# Substitutions in a minibinder against CpaE

The starting design is a helical, 90-residue minibinder that lays its first helix across loops and strands of its target, the pilus assembly protein CpaE from Brachybacterium. Every structure and outcome here is a computed prediction, with no binding measured.

Target sequence: MIDIDVARRLRDAGLTWEPSDGDLFAVDTELLRDDAFMLSSMVIERGLGRHGERIFKFNGTTEWALDSIEQHEAIWIPREEQLREALGPAFRSLELREDGHHTVRFRAGPDGAQQEVSAPSAEDAYAGALLVALTAA

Starting binder: MKKREREKRLILSLLLEFLQSAYKQGKISEEIKERFDKVQEEANKKDDETSIKILTEFISEVAKSYSDEEVNSQFSKFERLFEKYEDESR

Folding the sequences together gives this model.
């Protein structure tokens, strides 16, 4: 799992989330922002609020529980395959180097220049590459 | 709703989601699910401070008796979240 602070930076850079079962998220409050949760349609419903905003509705109707949050209050924590998919046609290659680092090569920025990001894992390399691509757009 | 009350209710909603999902997946016993339902009903009748105490005590008790590592990790997360919530209330 990528660092939740990296996931927050991806959201802030414009990464969009189409929620699906099994997706991981954090709630963007001081109390909850360091903990990941899994989205499950068995217990969380997606819907629209009174003003048309996208929301997550929690299971249960207890008076002591919150029955919903707005989707923008959640930080999507993309999995490795989701990060690779989000890079899309910008992606060029993934290389495992001799030192054990993973290097993602991709095209980004106004000139479409080839760039690279290296990290100890493929997941983190994809996340770094995607962040560069989103902030350069 | 006040920011503090909303945070408490969020933790409770996420705990409820975890317990229901874990029960439907067969990861927690019927006994634990039934005990939680009773604890939840009792907590509903109390003020915020008492409700948190009741739920925290339940989580601590279950965490001591349950051997599944994934389930225990999740209970420990909620125990830590409630402790953090109470520390910020002071």
């Amino acid at each position: 799992m990528i660092d939740i602070d990296v996931a927050r930076r991806l959201r802030d850079a414009g990464l969009t989330w189409e929620p699906s079962d099994g997706d991981l998220f954090a709630v963007d409050t001081e109390l909850l922002r360091d903990d990941a949760f899994m989205l499950s349609s068995m217990v969380i419903e997606r819907g629209l609020g009174r003003h048309g905003e996208r929301i997550f509705k929690f299971n249960g109707t207890t008076e002591w529980a919150l029955d919903s949050i707005e989707q923008h209050e959640a930080i999507w924590i993309p999995r490795e395959e989701q990060l690779r998919e989000a890079l899309g046609p910008a992606f060029r290659s993934l290389e495992l180097r001799e030192d054990g680092h993973h290097t993602v090569r991709f095209r980004a920025g106004p000139d479409g220049a080839q760039q690279e990001v290296s990290a100890p894992s493929a997941e983190d390399a994809y996340a770094g590459a995607l962040l560069v691509a989103l902030t350069a757009a | 709703m006040k920011k503090r009350e909303r945070e408490k209710r969020l933790i409770l909603s996420l705990l409820l989601e975890f317990l229901q999902s874990a029960y439907k997946q067969g990861k927690i016993s019927e006994e634990i699910k039934e005990r939680f339902d009773k604890v939840q009903e009792e907590a509903n009748k109390k003020d915020d401070e008492t409700s948190i105490k009741i739920l925290t005590e339940f989580i601590s008790e279950v965490a001591k008796s349950y051997s599944d590592e994934e389930v225990n990790s999740q209970f420990s997360k909620f125990e830590r979240l409630f402790e953090k919530y109470e520390d910020e209330s002071r």

Binder helix 1 meets target Leu31, Leu32, Phe58 and Leu66. Helix 2 touches target Trp64, while helix 4 follows the target from Glu30 to Phe37. Each candidate is built on and compared with the baseline, the best design so far.

## Glu17→Ser

Does Glu17→Ser make the binder bind better? Yes, predicted binding goes up. In helix 1, serine keeps glutamate's contacts with target Val43 and Ile44. The gain may come from removing a charge beside these hydrophobic side chains. Ser17 joins the baseline.

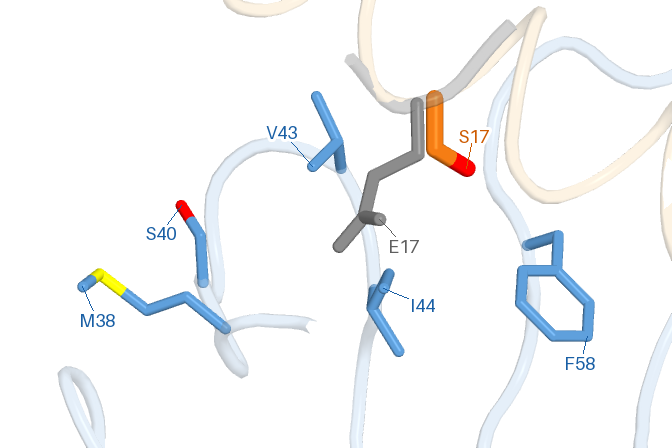
Binder Glu17→Ser near target Val43 and Ile44, with the old side chain gray, the new one orange and target residues blue. The close-ups each come from a single predicted structure, whose polar contacts are dashed; some don't hold up in repeat predictions, and the text doesn't count them.

## Lys8→Arg + Leu10→Phe

Could this pair cost the binder some grip? Yes, the predicted grip loosens sharply, and the model cannot place the binder reliably. In helix 1, Lys8 has no stable target contact, whereas Leu10 nestles among target Leu32, Phe58, Leu66 and Ile69. A rigid ring may crowd that pocket, though neither substitution is tested alone.

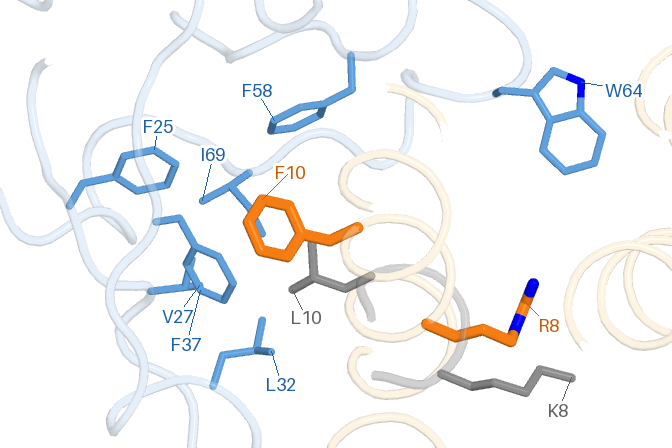
Binder Leu10→Phe and Lys8→Arg, with target Leu32, Phe58 and Ile69.

## Arg6→Gly + Leu12→Phe

Does this pair improve binding, or is it a liability? It is a large predicted liability, leaving no trustworthy pose. Glycine forfeits Arg6's salt bridge to target Glu73 and its contact with Leu66, and may destabilize helix 1. Phenylalanine adds bulk where Leu12 meets target Trp64. Either could be responsible.

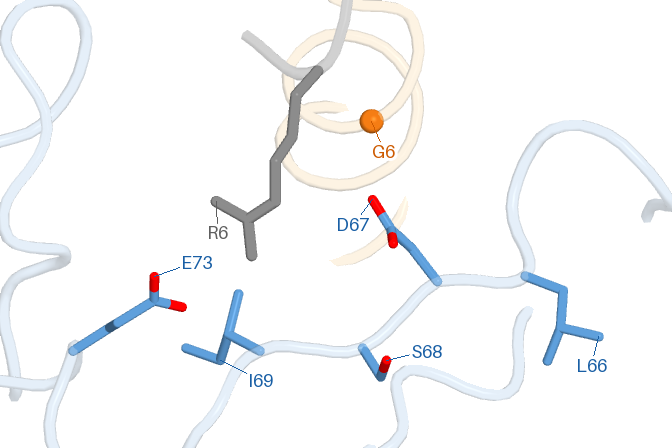
Binder Arg6→Gly near target Leu66 and Glu73.

## Lys84→Asp

How does predicted affinity change with Lys84→Asp? It falls. From helix 4, lysine hydrogen-bonds to the backbone of target Glu30 and Leu31 and lies against Leu31. Aspartate only grazes Leu31, probably because it is short and cannot donate those bonds. Its charge also seems ill suited to this acidic loop.

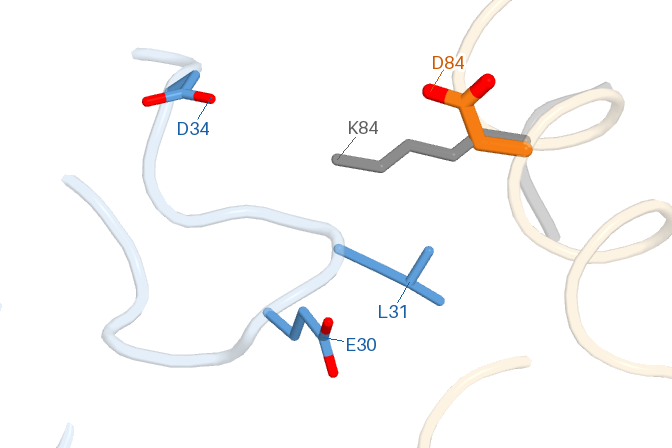
Binder Lys84→Asp beside target Glu30, Leu31 and Asp34.

## Ile11→Leu + Glu88→Ser

Would these substitutions hurt how the binder sticks? No, they are predicted to help. Leu11 in helix 1 keeps isoleucine's contact with target Leu31. In helix 4, Glu88 sits near the like-charged target Glu30, while serine makes no lasting contact. Relieved repulsion is a plausible, unisolated cause. Both carry forward.

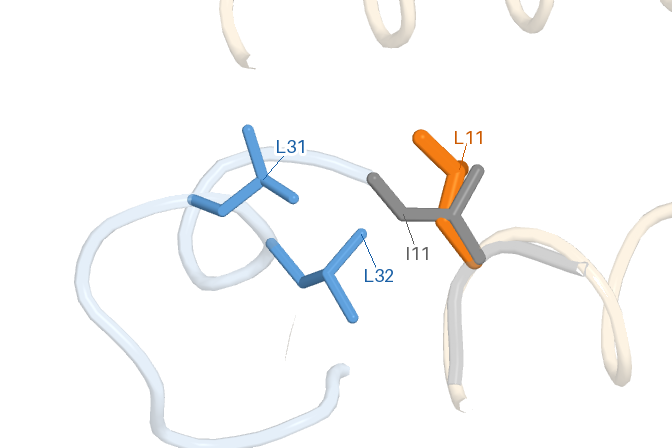
Binder Ile11→Leu beside target Leu31 and Leu32.

## Arg6→Tyr + Lys77→Tyr

Does this pair make the binder bind better? No, predicted binding is far worse, with no dependable placement. Tyrosine cannot reproduce Arg6's salt bridge to target Glu73. In helix 4, Lys77 touches target Asp35 and hydrogen-bonds to the Ala36 backbone. Losing positive charges beside acidic residues may explain the result.

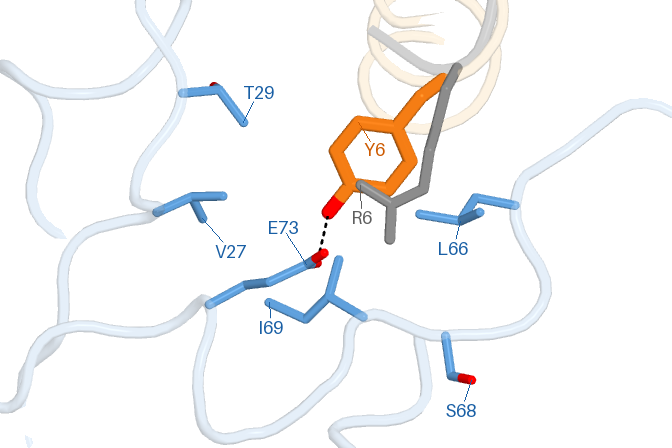
Binder Arg6→Tyr near target Leu66 and Glu73.

## Leu10→Met + Lys84→Leu

Could this pair weaken the binder's grip? Yes, the predicted grip loosens. Met10 retains target Leu32 and Ile69 but loses Phe58 and Leu66. Leu84, like aspartate earlier, gives up lysine's backbone hydrogen bonds and only brushes target Leu31. Both losses could contribute.

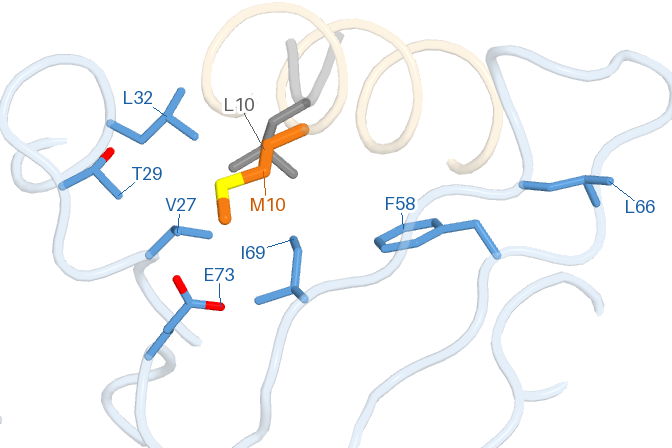
Binder Leu10→Met among target Leu32, Phe58, Leu66 and Ile69.

## Ser13→Leu

Is Ser13→Leu an improvement or a liability? It is a predicted liability. Serine in helix 1 touches target Phe58 and hydrogen-bonds to the Leu66 backbone. Leucine keeps Phe58 and reaches Asp67 but loses that bond. Binder Arg6 and Arg9 also shed contacts, suggesting that the bulk pushes the target loop away.

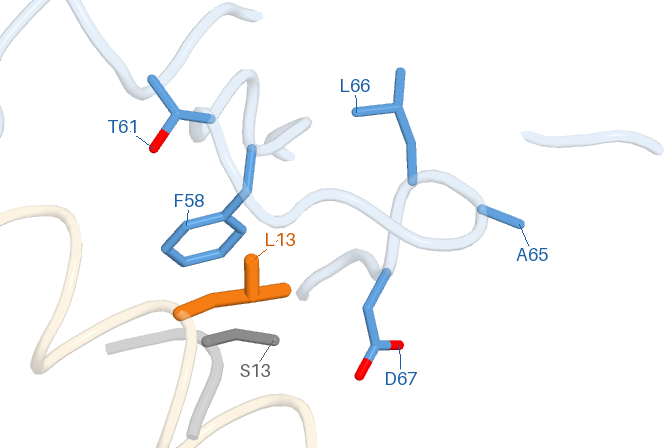
Binder Ser13→Leu near target Phe58, Leu66 and Asp67.

## Leu11→Lys

What does Leu11→Lys do to predicted affinity? It falls steeply, and the binder's position becomes uncertain. Leucine rests against target Leu31, so lysine probably puts a charge where a hydrophobic contact is needed.

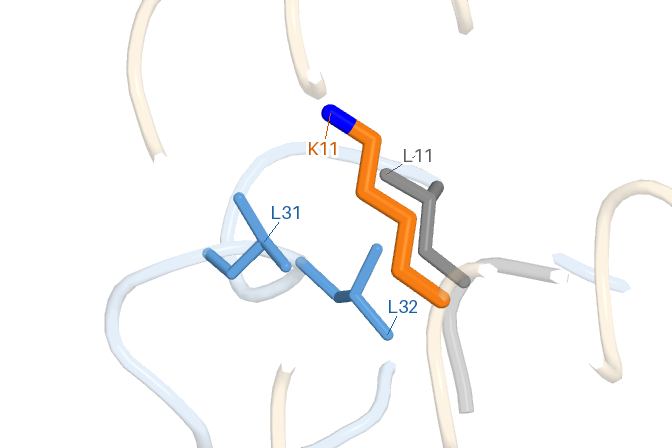
Binder Leu11→Lys beside target Leu31 and Leu32.

## Leu10→Ile + Ser88→Met

Would this pair hurt binding? No, it is predicted to help. Ile10 trades target Phe58 for Val27 while keeping Leu32, Leu66 and Ile69. Met88 reaches target Glu30 and Leu31, which serine does not. Binder Arg4 also gains a salt bridge to target Glu30, and binder Glu7 a hydrogen bond to target Thr29. Closer packing around this loop may explain the gain, and both substitutions enter the baseline.

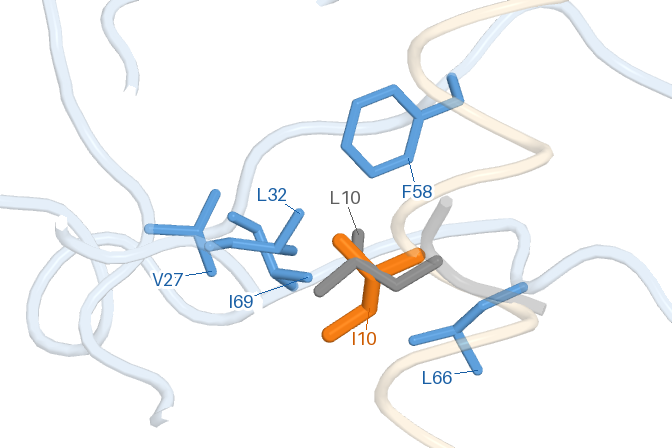
Binder Leu10→Ile among target Val27, Leu32, Leu66 and Ile69.

## Asn44→Lys

Does Asn44→Lys make the binder bind better? No, predicted binding stays about the same. In helix 2, lysine loses asparagine's hydrogen bond to target Trp64 but still lies against it, suggesting that the bond is dispensable. The baseline keeps Asn44.

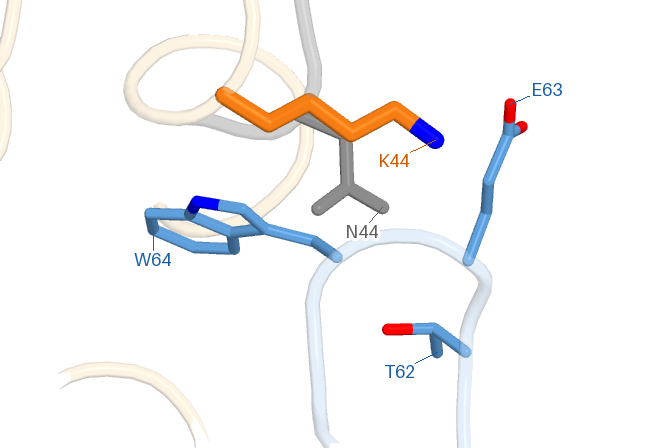
Binder Asn44→Lys beside target Trp64.

## Leu12→Val + Ser13→Leu

Could this pair cost some grip? Yes, the modelled grip loosens. The shorter Val12 loses leucine's contacts with target Trp64 and Ala65. Leu13 touches target Phe58, Thr61 and Asp67 but again lacks serine's backbone bond. Since Ser13→Leu is unfavorable alone, valine's share is unclear.

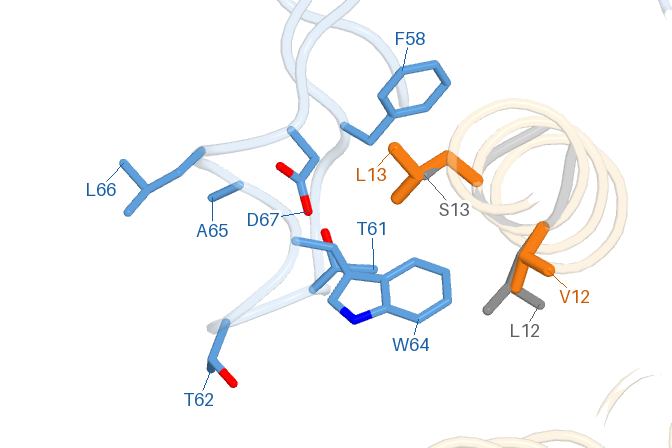
Binder Ser13→Leu and Leu12→Val near target Phe58, Trp64 and Leu66.

## Arg4→Leu + Glu7→Gln

Are these helix 1 substitutions a help or a liability? Neither; they are predicted to be about neutral. Leu4 drops the salt bridge to target Glu30. Gln7 loses the hydrogen bond to target Thr29 but keeps its packing and its bonds to the Glu30 and Leu31 backbone, which may matter more. The baseline stands.

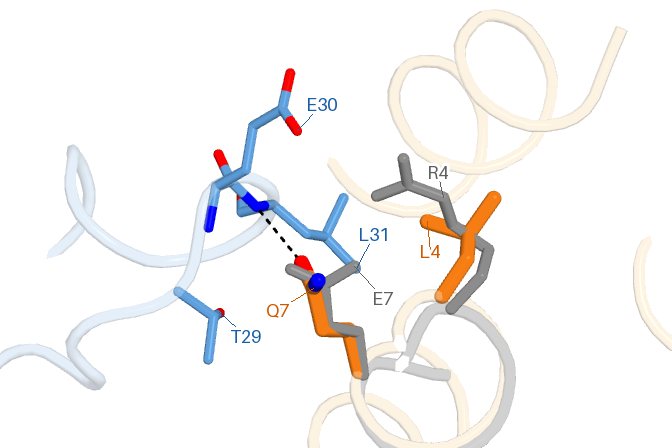
Binder Glu7→Gln and Arg4→Leu beside target Thr29, Glu30 and Leu31.

## Ser13→Phe + Ala43→Phe

How does predicted affinity respond to this pair? It falls. Phe13 touches target Phe58 without serine's bond to Leu66, and Phe43 in helix 2 loses alanine's contact with target Trp64. The binder shifts, and its Arg6 and Arg9 leave target Leu66. Crowding is plausible at either position.

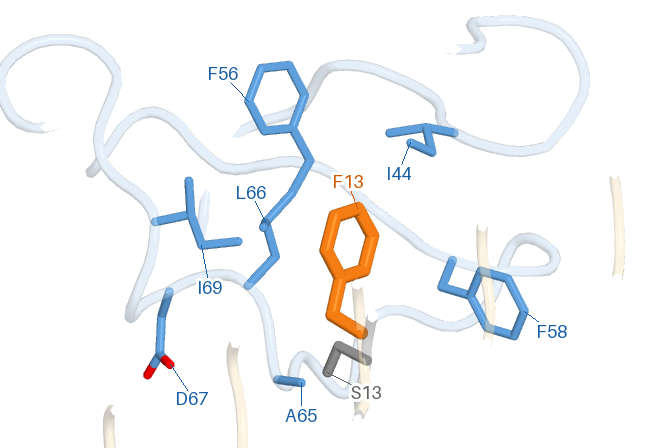
Binder Ser13→Phe near target Phe58 and Leu66.

## Gln40→Ile + Asn44→Lys

Would this helix 2 pair hurt how the binder sticks? No, it should help, according to the prediction. Gln40 touches target Thr62, whereas isoleucine settles against Trp64, as does Lys44. Because Asn44→Lys alone is neutral, the gain probably comes from isoleucine's hydrophobic contact with the ring, perhaps aided by lysine. Both are kept.

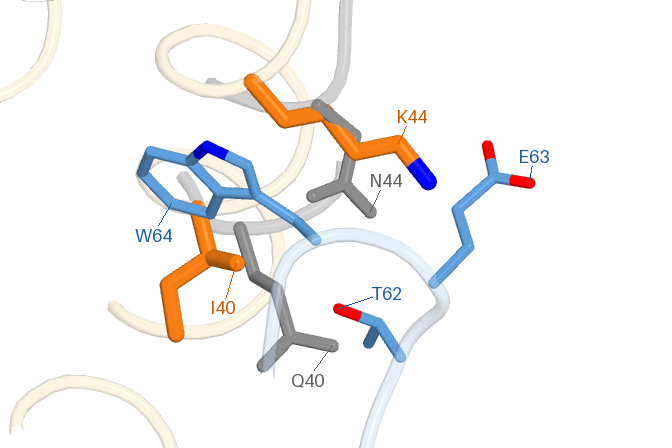
Binder Asn44→Lys and Gln40→Ile near target Thr62 and Trp64.

## Glu7→Trp + Lys44→Ile

Does this pair make the binder bind better? No, predicted binding is much worse. Ile44 still touches target Trp64. Trp7 lies along target Thr29, Glu30 and Leu31 without glutamate's hydrogen bonds, and binder Lys3 and Arg4 lose their salt bridges to target Glu30. Tryptophan looks the likelier cause, though it is not isolated.

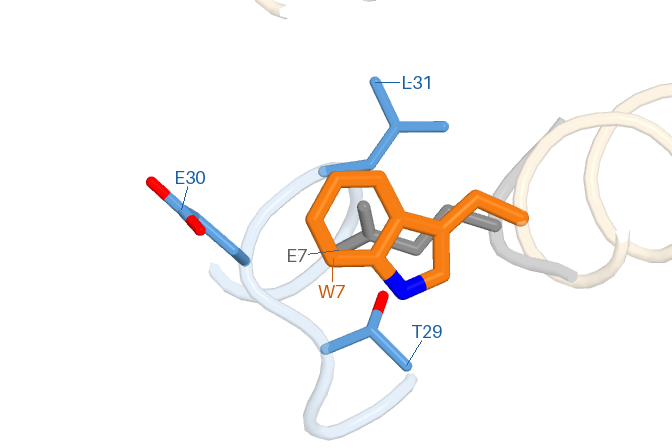
Binder Glu7→Trp beside target Thr29, Glu30 and Leu31.

## Leu55→His

Could Leu55→His cost the binder some grip? Yes, the predicted grip loosens. Leucine reaches from helix 3 to target Trp64, while histidine makes no consistent target contact. The more polar side chain probably leaves a gap in the hydrophobic cradle around that ring.

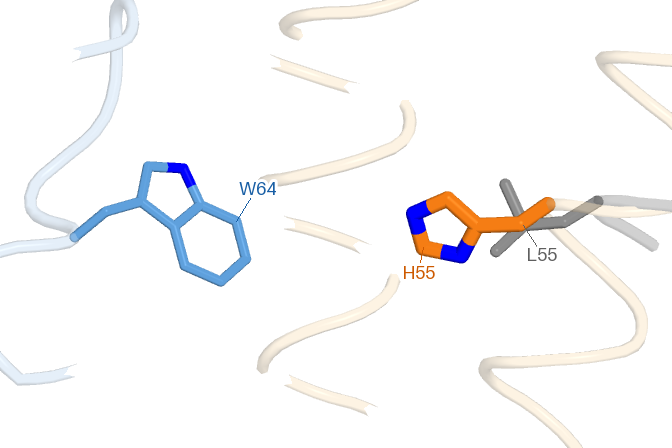
Binder Leu55→His near target Trp64.

## Leu11→Gln + Leu14→Phe

Does this helix 1 pair improve binding, or is it a liability? It is a predicted liability. Gln11 keeps target Leu31 but loses Leu32. Phe14 also loses Leu32, while keeping Phe37 and Phe58 and adding Phe25, Val27 and Ile44. Those additions may not offset a polar residue at binder position 11 and the loss of binder Arg9's backbone bond to target Leu66.

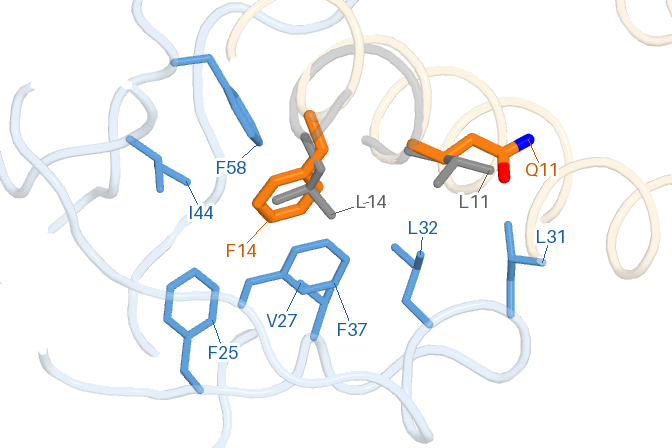
Binder Leu14→Phe and Leu11→Gln among target Leu31, Leu32, Phe37 and Phe58.

## What the predictions favor against CpaE

The best design overall carries Leu10→Ile + Ile11→Leu + Glu17→Ser + Gln40→Ile + Asn44→Lys + Glu88→Met. Its modelled interface is confident, and it is predicted to bind far better than the start.

Final binder: MKKREREKRILLSLLLSFLQSAYKQGKISEEIKERFDKVIEEAKKKDDETSIKILTEFISEVAKSYSDEEVNSQFSKFERLFEKYEDMSR

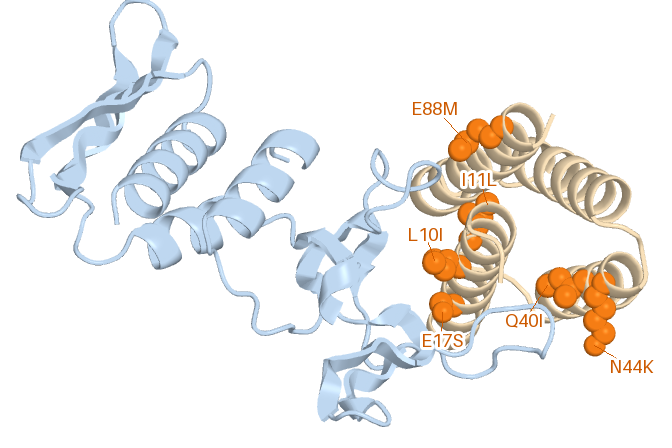
The final complex, with the target pale blue, the binder pale orange and side chains that differ from the start as orange spheres.

The predictions favor aliphatic side chains at binder positions 10, 11 and 14, covering the target patch around Leu31, Leu32 and Phe58. Target Trp64 favors a hydrophobic cradle that includes binder Leu12, Ile40 and Leu55, with either asparagine or lysine tolerated at 44. Small serines suit binder positions 13, against the target's Leu66 backbone, and 17, beside its Val43.

Along the target's acidic Glu30 loop, the predictions favor backbone hydrogen bonds from binder Lys84 and from glutamate or glutamine at 7, with uncharged methionine at 88. Binder Arg6 and Lys77 appear worth keeping near target Glu73 and Asp35, although they are changed only in pairs.

The changes to avoid are bulk at binder position 13, charged or polar residues at 11, histidine at 55 and acid at 84. Every candidate that adds an aromatic ring is also predicted to bind worse, though most of those carry a second substitution.